# Side-chain swaps in a minibinder against an HK97 gp10 family phage protein

The target was an HK97 gp10 family phage protein from Mycobacterium, or possibly one domain of it.

Target: MNRGLIALRDNVGDLKDDYDRTINSIMGLTAVDGAEYMKDRARWRDDTGNRKDRVPGAARAGLNTSTDLKGTHKVIRFAHGVDYGIWLEIKNNGKWQIIMPAVAEMGKRLMKNLRGSLSQVRKNAGR

Starting binder: MSKKEDKSLIIDLPFDGGILLLRPPKKKSDDPEDKKNFKKLKKELEKLSKKFIKESLKEIAKKQ

Every structure and effect reported here was computed rather than measured.

## Round 1: methionine in place of Lys27, valine in place of Ile60, arginine in place of Lys62

The binder's loop residue Lys27 grazed target Trp87. In its second helix, Ile60 lay against target Tyr19 and Ile23, while Lys62 hydrogen-bonded through its backbone to Tyr19 and touched Arg122.

Judged against the starting design, these swaps diminished predicted binding and were dropped. Met27 reached target Ile86 and Trp87, but Val60 and Arg62 made no lasting contact, which may have loosened the helix end.

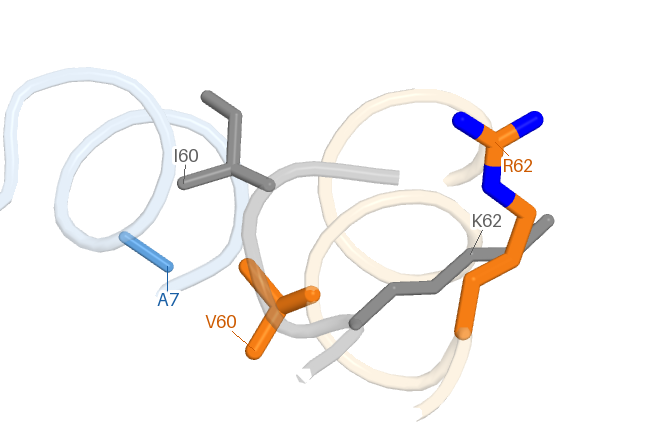
Arginine in place of Lys62 and valine in place of Ile60 near target Ala7, with the old binder superimposed, old side chains gray, new ones orange and target residues blue. The close-ups each come from a single predicted structure, whose polar contacts are dashed; the description keeps to bonds found in a majority of the models.

## Round 2: asparagine in place of Pro14, tyrosine in place of Lys27, asparagine in place of Lys63

Pro14, in the binder's first strand, only brushed target Lys74. Lys27 and Lys63 were similarly peripheral, at target Trp87 and Arg122.

The way I saw it, this was a predicted gain, and it became the current lead. Asn14 hydrogen-bonded to target His73, Tyr27 covered Ile86 and Ile90, and Asn63 stayed marginal. Either the polar bond or the aromatic cover could have helped.

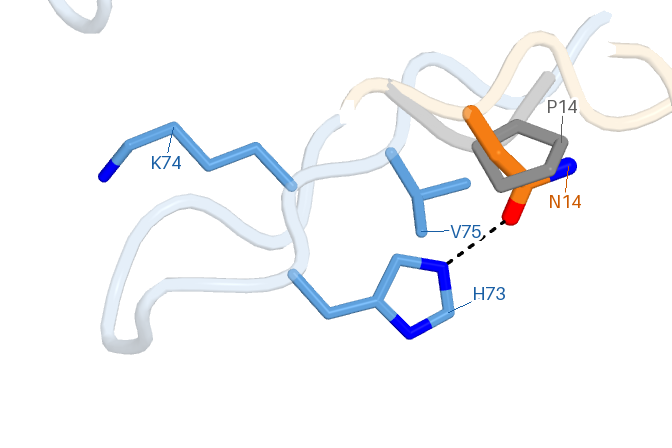
Asparagine in place of Pro14, with target His73, Lys74 and Val75.

## Round 3: tyrosine in place of Ser8, tryptophan in place of Ile10

Just before the binder's first strand, Ser8 skimmed target His80 and Val82. Within it, Ile10 rested on target Arg77.

The binder with both swaps was predicted to outbind the current lead and replaced it. Tyr8 lay along target Gly81, Val82 and Asp83, and Trp10 spanned Arg77 and Ala79. Broad rings probably covered this surface better than the smaller side chains had.

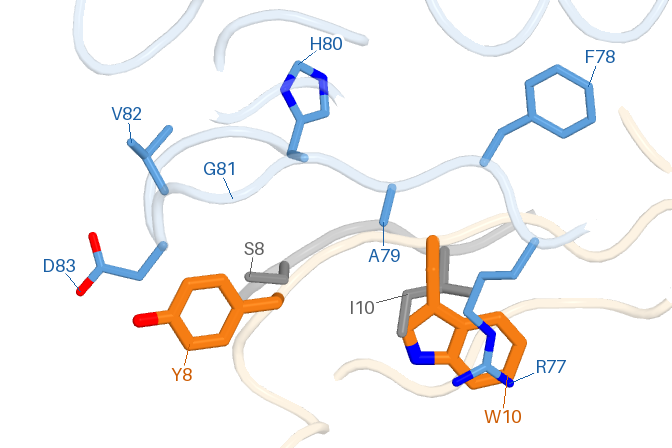
Tyrosine in place of Ser8 and tryptophan in place of Ile10, with target Arg77 through Asp83.

## Round 4: serine in place of Asn14, isoleucine in place of Phe52

Binder Asn14 hydrogen-bonded to target His73, and Phe52, in the second helix, sat against target Ala104 and Gly107.

It seemed from the prediction that this pair was strongly unfavorable, so the lead stood. Ser14 touched target His73 and Val75 without the hydrogen bond, and Ile52 lost contact. Such small target residues may have needed a long, flat ring to reach them.

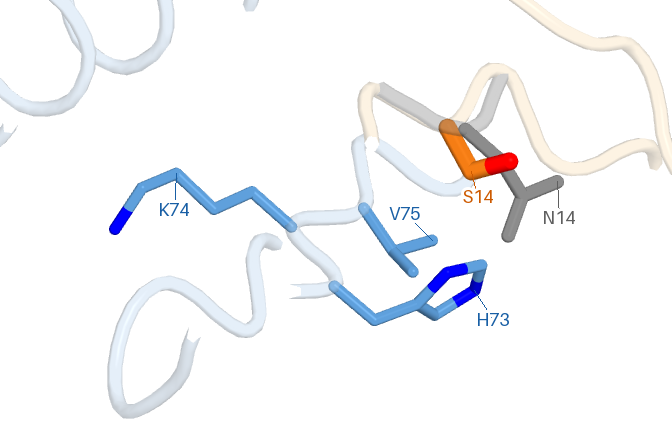
Serine in place of Asn14, with target His73, Lys74 and Val75.

## Round 5: isoleucine in place of Trp10, lysine in place of Phe15

Binder Trp10 covered target Arg77 and Ala79. Phe15 nestled among target Ile23, Met27 and Leu114, pairing its backbone with Lys74.

Against the current lead, these swaps greatly diminished modelled binding and were discarded. The binder shifted, and neither new residue held the target. A charge was probably ill suited to that hydrophobic pocket, though the loss of Trp10 confounded the comparison.

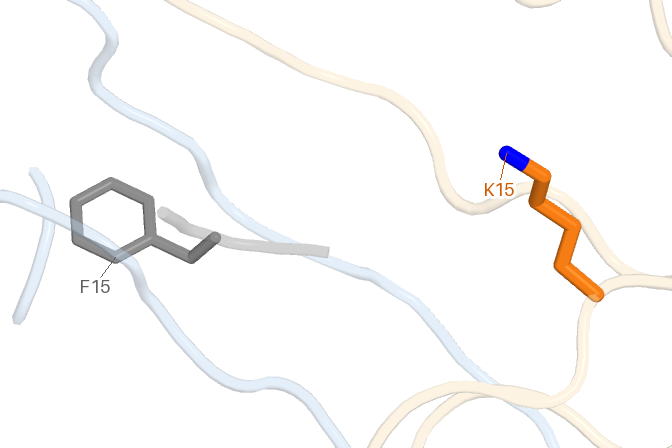
Lysine in place of Phe15, with the old binder superimposed and no target residue near enough to draw.

## Round 6: leucine in place of Ile11, alanine in place of Leu45

Binder Ile11 paired its backbone with target Phe78 and contacted Ile99, Met100 and Val103. Leu45, in the second helix, also touched Met100.

I read the prediction as a non-event for binding, leaving the lead unchanged. Leu11 reproduced the isoleucine's contacts, while Ala45 nearly let go of Met100. Bulk at position 45 appeared dispensable.

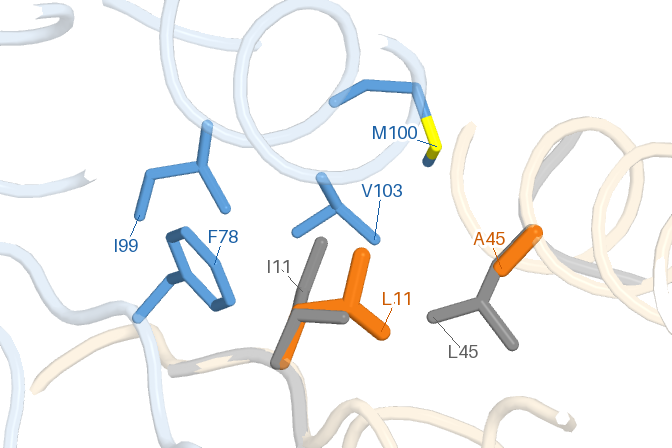
Leucine in place of Ile11 and alanine in place of Leu45, with target Phe78, Ile99, Met100 and Val103.

## Round 7: tyrosine in place of Leu13, valine in place of Tyr27

Binder Leu13 paired its backbone with target Ile76 and leaned on Phe78. Tyr27 rested on target Ile86.

This binder was predicted to underperform the current lead badly and was set aside. Tyr13 kept the pairing and hydrogen-bonded to the backbone of target Val103 and Gly107, while Val27 lost contact. The tyrosine may have been too large between the target's strand and helix, or the missing ring at 27 may have mattered.

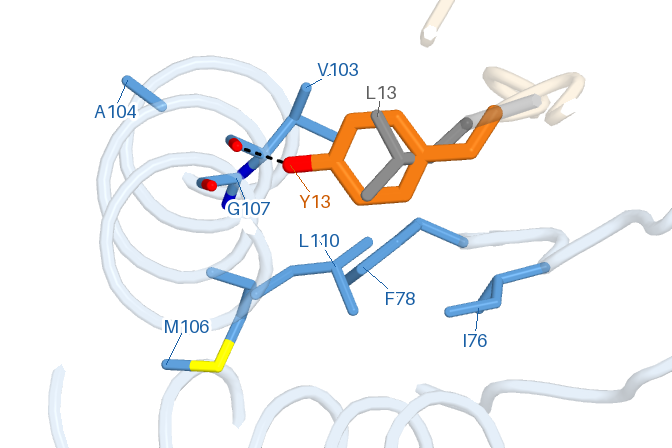
Tyrosine in place of Leu13, with target residues including Ile76, Phe78, Val103 and Gly107.

## Round 8: valine in place of Leu9, alanine in place of Leu13

Binder Leu9 bonded to the backbone of target His80 and touched Ile86 and Glu89. Leu13 met target Ile76 and Phe78.

The pair appeared inconsequential for predicted binding and was not kept. Val9 traded Glu89 for target Gly85, and Ala13 lost Phe78. Both retained their backbone bonds, which perhaps mattered more than side-chain bulk.

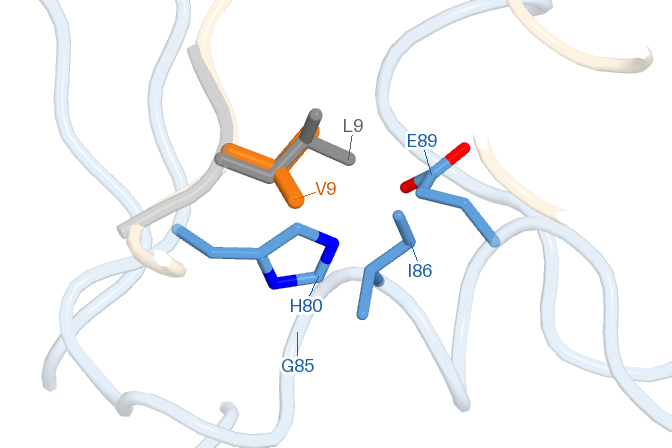
Valine in place of Leu9, with target His80, Gly85, Ile86 and Glu89.

## Round 9: isoleucine in place of Phe15, lysine in place of Glu44, proline in place of Glu59

Binder Phe15 filled its hydrophobic pocket. In the second helix, Glu44 hydrogen-bonded to target Gln97, and Glu59 formed a salt bridge with Arg115.

Measured against nothing but the current lead's prediction, binding diminished, and the lead stayed. Of the pocket residues, Ile15 reached only Met27. Lys44 lost the hydrogen bond, and Pro59 held Arg115 through its backbone without the salt bridge. Any of these losses could have contributed.

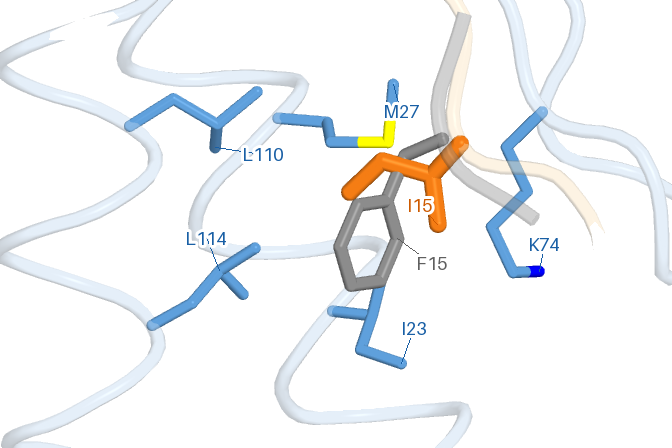
Isoleucine in place of Phe15, with target Ile23, Met27, Lys74, Leu110 and Leu114.

## Round 10: proline in place of Asp12, tyrosine in place of Gly17, phenylalanine in place of Lys40

Binder Asp12 touched target Val75 and formed a salt bridge with Arg77. Gly17, in a loop, had no stable partner, and helical Lys40 hydrogen-bonded to target Asn93.

To my eye this was a large predicted loss, and none of it carried forward. The binder moved, Pro12 only grazed the target, and neither ring found a partner. Proline lacks a backbone NH and plausibly distorted the strand.

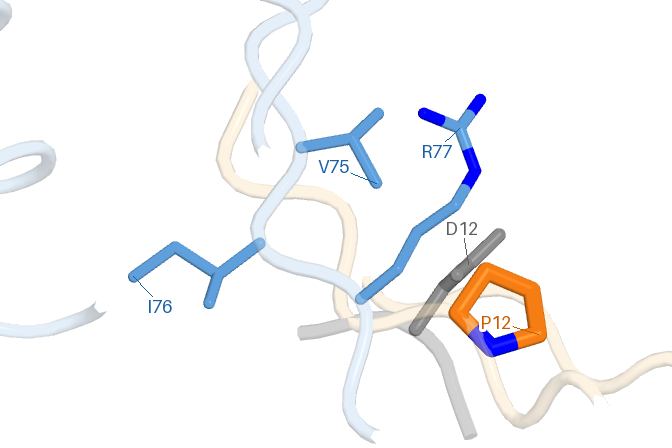
Proline in place of Asp12, with target Val75, Ile76 and Arg77.

## Round 11: lysine in place of Ile11, glutamine in place of Leu41

Binder Ile11 faced target Ile99, Met100 and Val103, and Leu41 met Met100 from the second helix.

The resulting binder fell far short of the current lead in the prediction and was dropped. It shifted, Lys11 lost the target, and Gln41 hydrogen-bonded to the backbone of target Glu89. Since leucine had been tolerated at 11, this patch probably needed nonpolar partners.

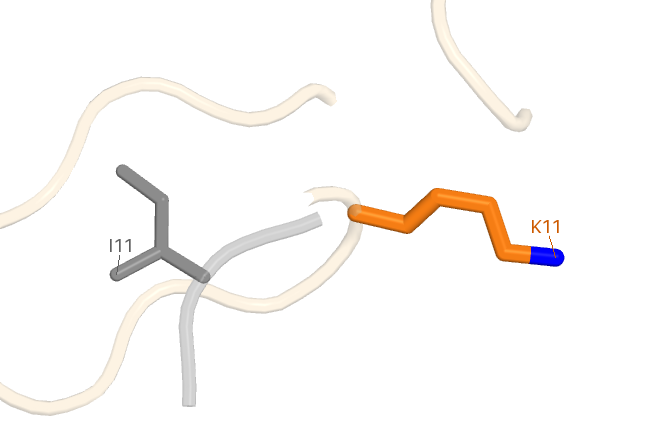
Lysine in place of Ile11, with the old binder superimposed and no target residue near enough to draw.

## Round 12: glutamate in place of Leu20, valine in place of Leu41

Leu20, in the binder's second strand, lay against target Gly107 and Met111. Leu41 touched target Met100.

These swaps seemed unfavorable to modelled binding, so the lead remained. In an altered pose, Glu20 merely brushed target Met1, and Val41 scarcely reached Met100. A charge and a shorter side chain probably both served this nonpolar helix face poorly.

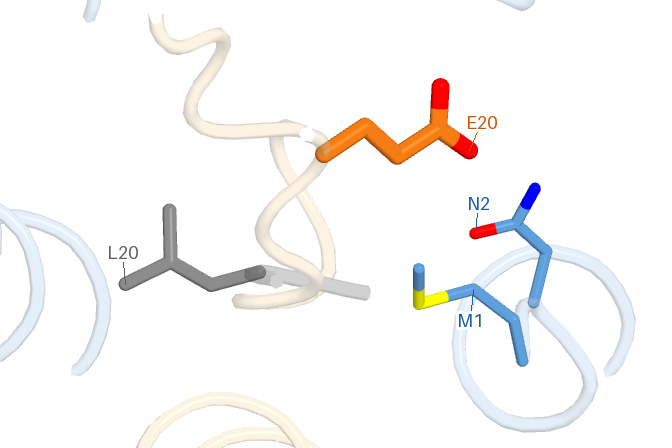
Glutamate in place of Leu20 near target Met1 and Asn2, with the old binder superimposed.

## Round 13: valine in place of Trp10, proline in place of Asp16

Binder Trp10 spanned target Arg77 and Ala79, and Asp16, ending the first strand, touched target His73.

Relative to the current lead, the pair sharply diminished predicted binding and was discarded. Val10 kept only Arg77, and Pro16 hardly met the target. Reduced cover at 10 was a plausible cause, as in round 5, but proline may also have strained the strand end.

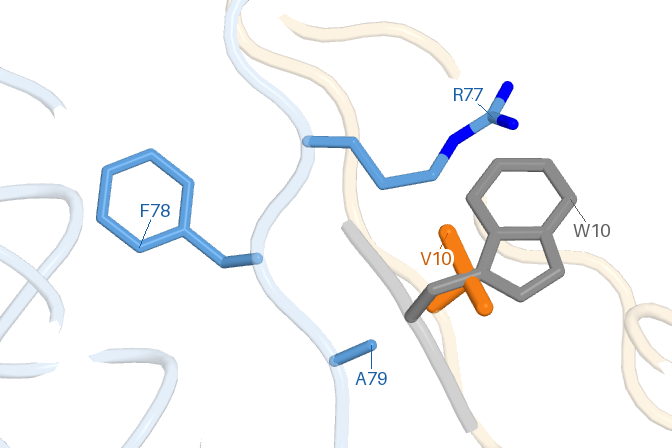
Valine in place of Trp10, with target Arg77, Phe78 and Ala79.

## Round 14: tyrosine in place of Leu13, tryptophan in place of Phe15, alanine in place of Glu44

Binder Leu13 leaned on target Phe78, Phe15 occupied its pocket, and Glu44 bonded to target Gln97.

As I saw it, this was a heavy predicted loss, and the lead held. Tyr13 again bonded to the target helix, Trp15 extended to Leu118, and Ala44 lost its hydrogen bond. The added contacts did not explain the result, though two larger rings may have crowded the interface.

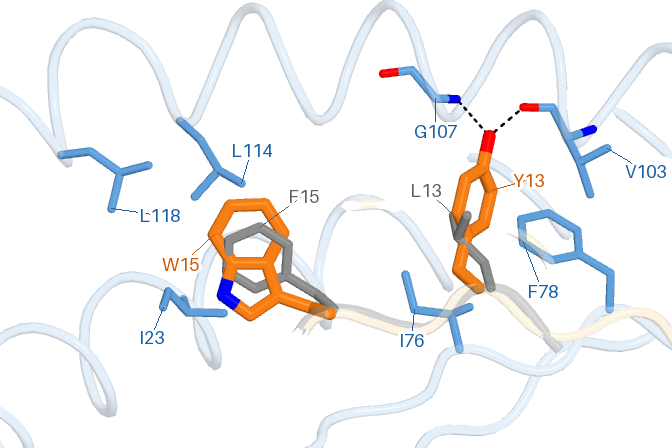
Tyrosine in place of Leu13 and tryptophan in place of Phe15, with target residues including Ile23, Phe78, Val103, Leu114 and Leu118.

## Round 15: serine in place of Phe15, glutamate in place of Asp16

Binder Phe15 contacted target Ile23, Met27 and Leu114, while Asp16 touched His73.

This binder was expected to underperform the current lead and was not kept. Glu16 gained a hydrogen bond to His73. Ser15 preserved the backbone pairing but reached only Met27, likely leaving the pocket underfilled.

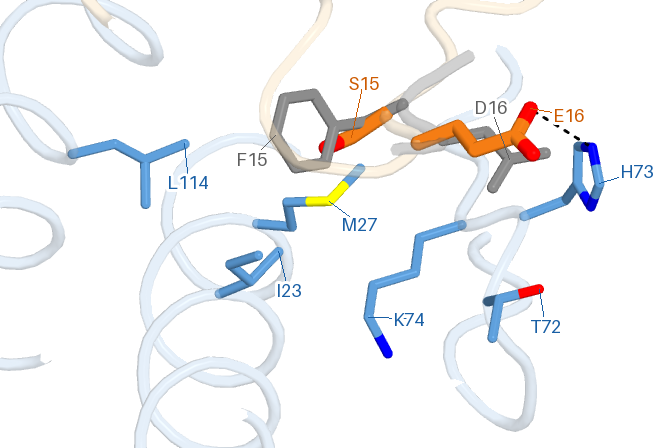
Serine in place of Phe15 and glutamate in place of Asp16, with target residues including Ile23, Met27, His73 and Leu114.

## Round 16: glutamate in place of Asp12, methionine in place of Leu13, glutamine in place of Asn37

Binder Asp12 formed its salt bridge with target Arg77, Leu13 touched Phe78, and helical Asn37 touched Ile90.

The set looked inconsequential for computed binding, and the lead was unchanged. Glu12 lost the salt bridge, Gln37 kept Ile90, and Met13 stretched to target Val103, Met106 and Gly107. Flexible methionine perhaps fitted where rigid tyrosine had not.

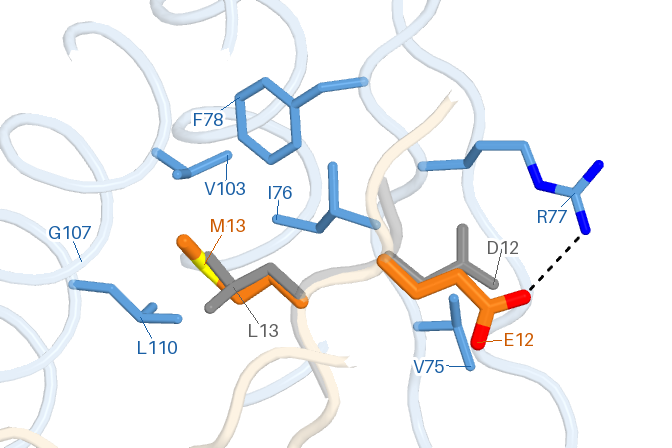
Methionine in place of Leu13 and glutamate in place of Asp12, with target residues including Val75, Arg77, Phe78, Val103 and Gly107.

## Round 17: tryptophan in place of Leu9, tyrosine in place of Phe38

Binder Leu9 touched target His80, Ile86 and Glu89, and Phe38, in the second helix, rested on Ile86.

Judged against the current lead, these swaps improved predicted binding and were carried forward. Trp9 kept the backbone bond to His80 and reached target Ile99, while Tyr38 stayed on Ile86. The larger ring at 9 may have filled spare room, though neither swap was tested alone.

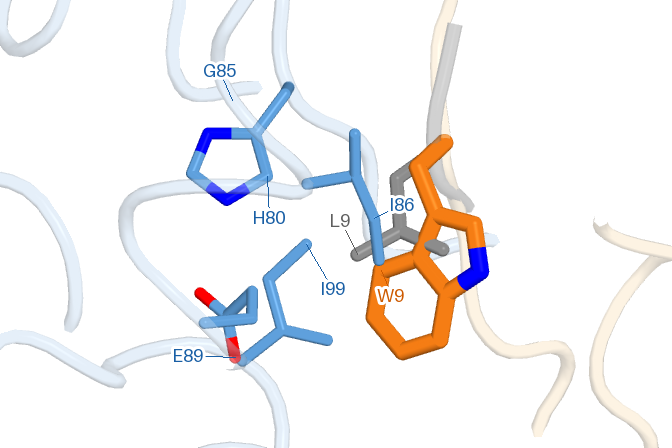
Tryptophan in place of Leu9, with target His80, Gly85, Ile86, Glu89 and Ile99.

## The final design and the target's preferences

The best design combined rounds 2, 3 and 17. It was predicted to bind far better than the start, with a confidently modelled interface.

Final binder: MSKKEDKYWWIDLNFDGGILLLRPPKYKSDDPEDKKNYKKLKKELEKLSKKFIKESLKEIAKNQ

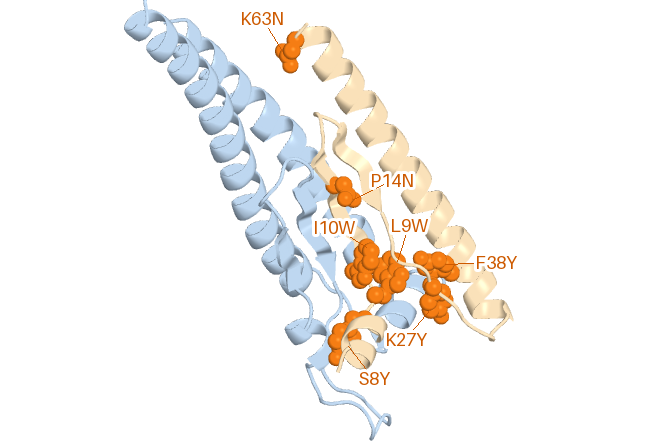
The final complex, with the target pale blue, the binder pale orange and side chains changed from the start as orange spheres.

The predictions favored a binder strand whose positions 9, 11, 13 and 15 paired backbone to backbone with target His80, Phe78, Ile76 and Lys74. Along it, they favored aromatic rings at 8, 9 and 10, isoleucine or leucine at 11, asparagine at 14 beside target His73, and phenylalanine in the pocket at 15. Position 13 tolerated alanine, leucine or methionine.

Elsewhere, the favored designs had binder Leu20, Leu41 and Phe52 against the target helix running from Met100 to Met111, and tyrosines at 27 and 38 on target Ile86. Leu45 and the Asp12 salt bridge seemed negotiable.

The predictions argued against charge at 11, 15 or 20, proline at 12 or 16, tyrosine at 13, smaller side chains at 10, 41 or 52, and every replacement tried for Phe15. Because swaps always came in groups, each single-position preference remained an inference.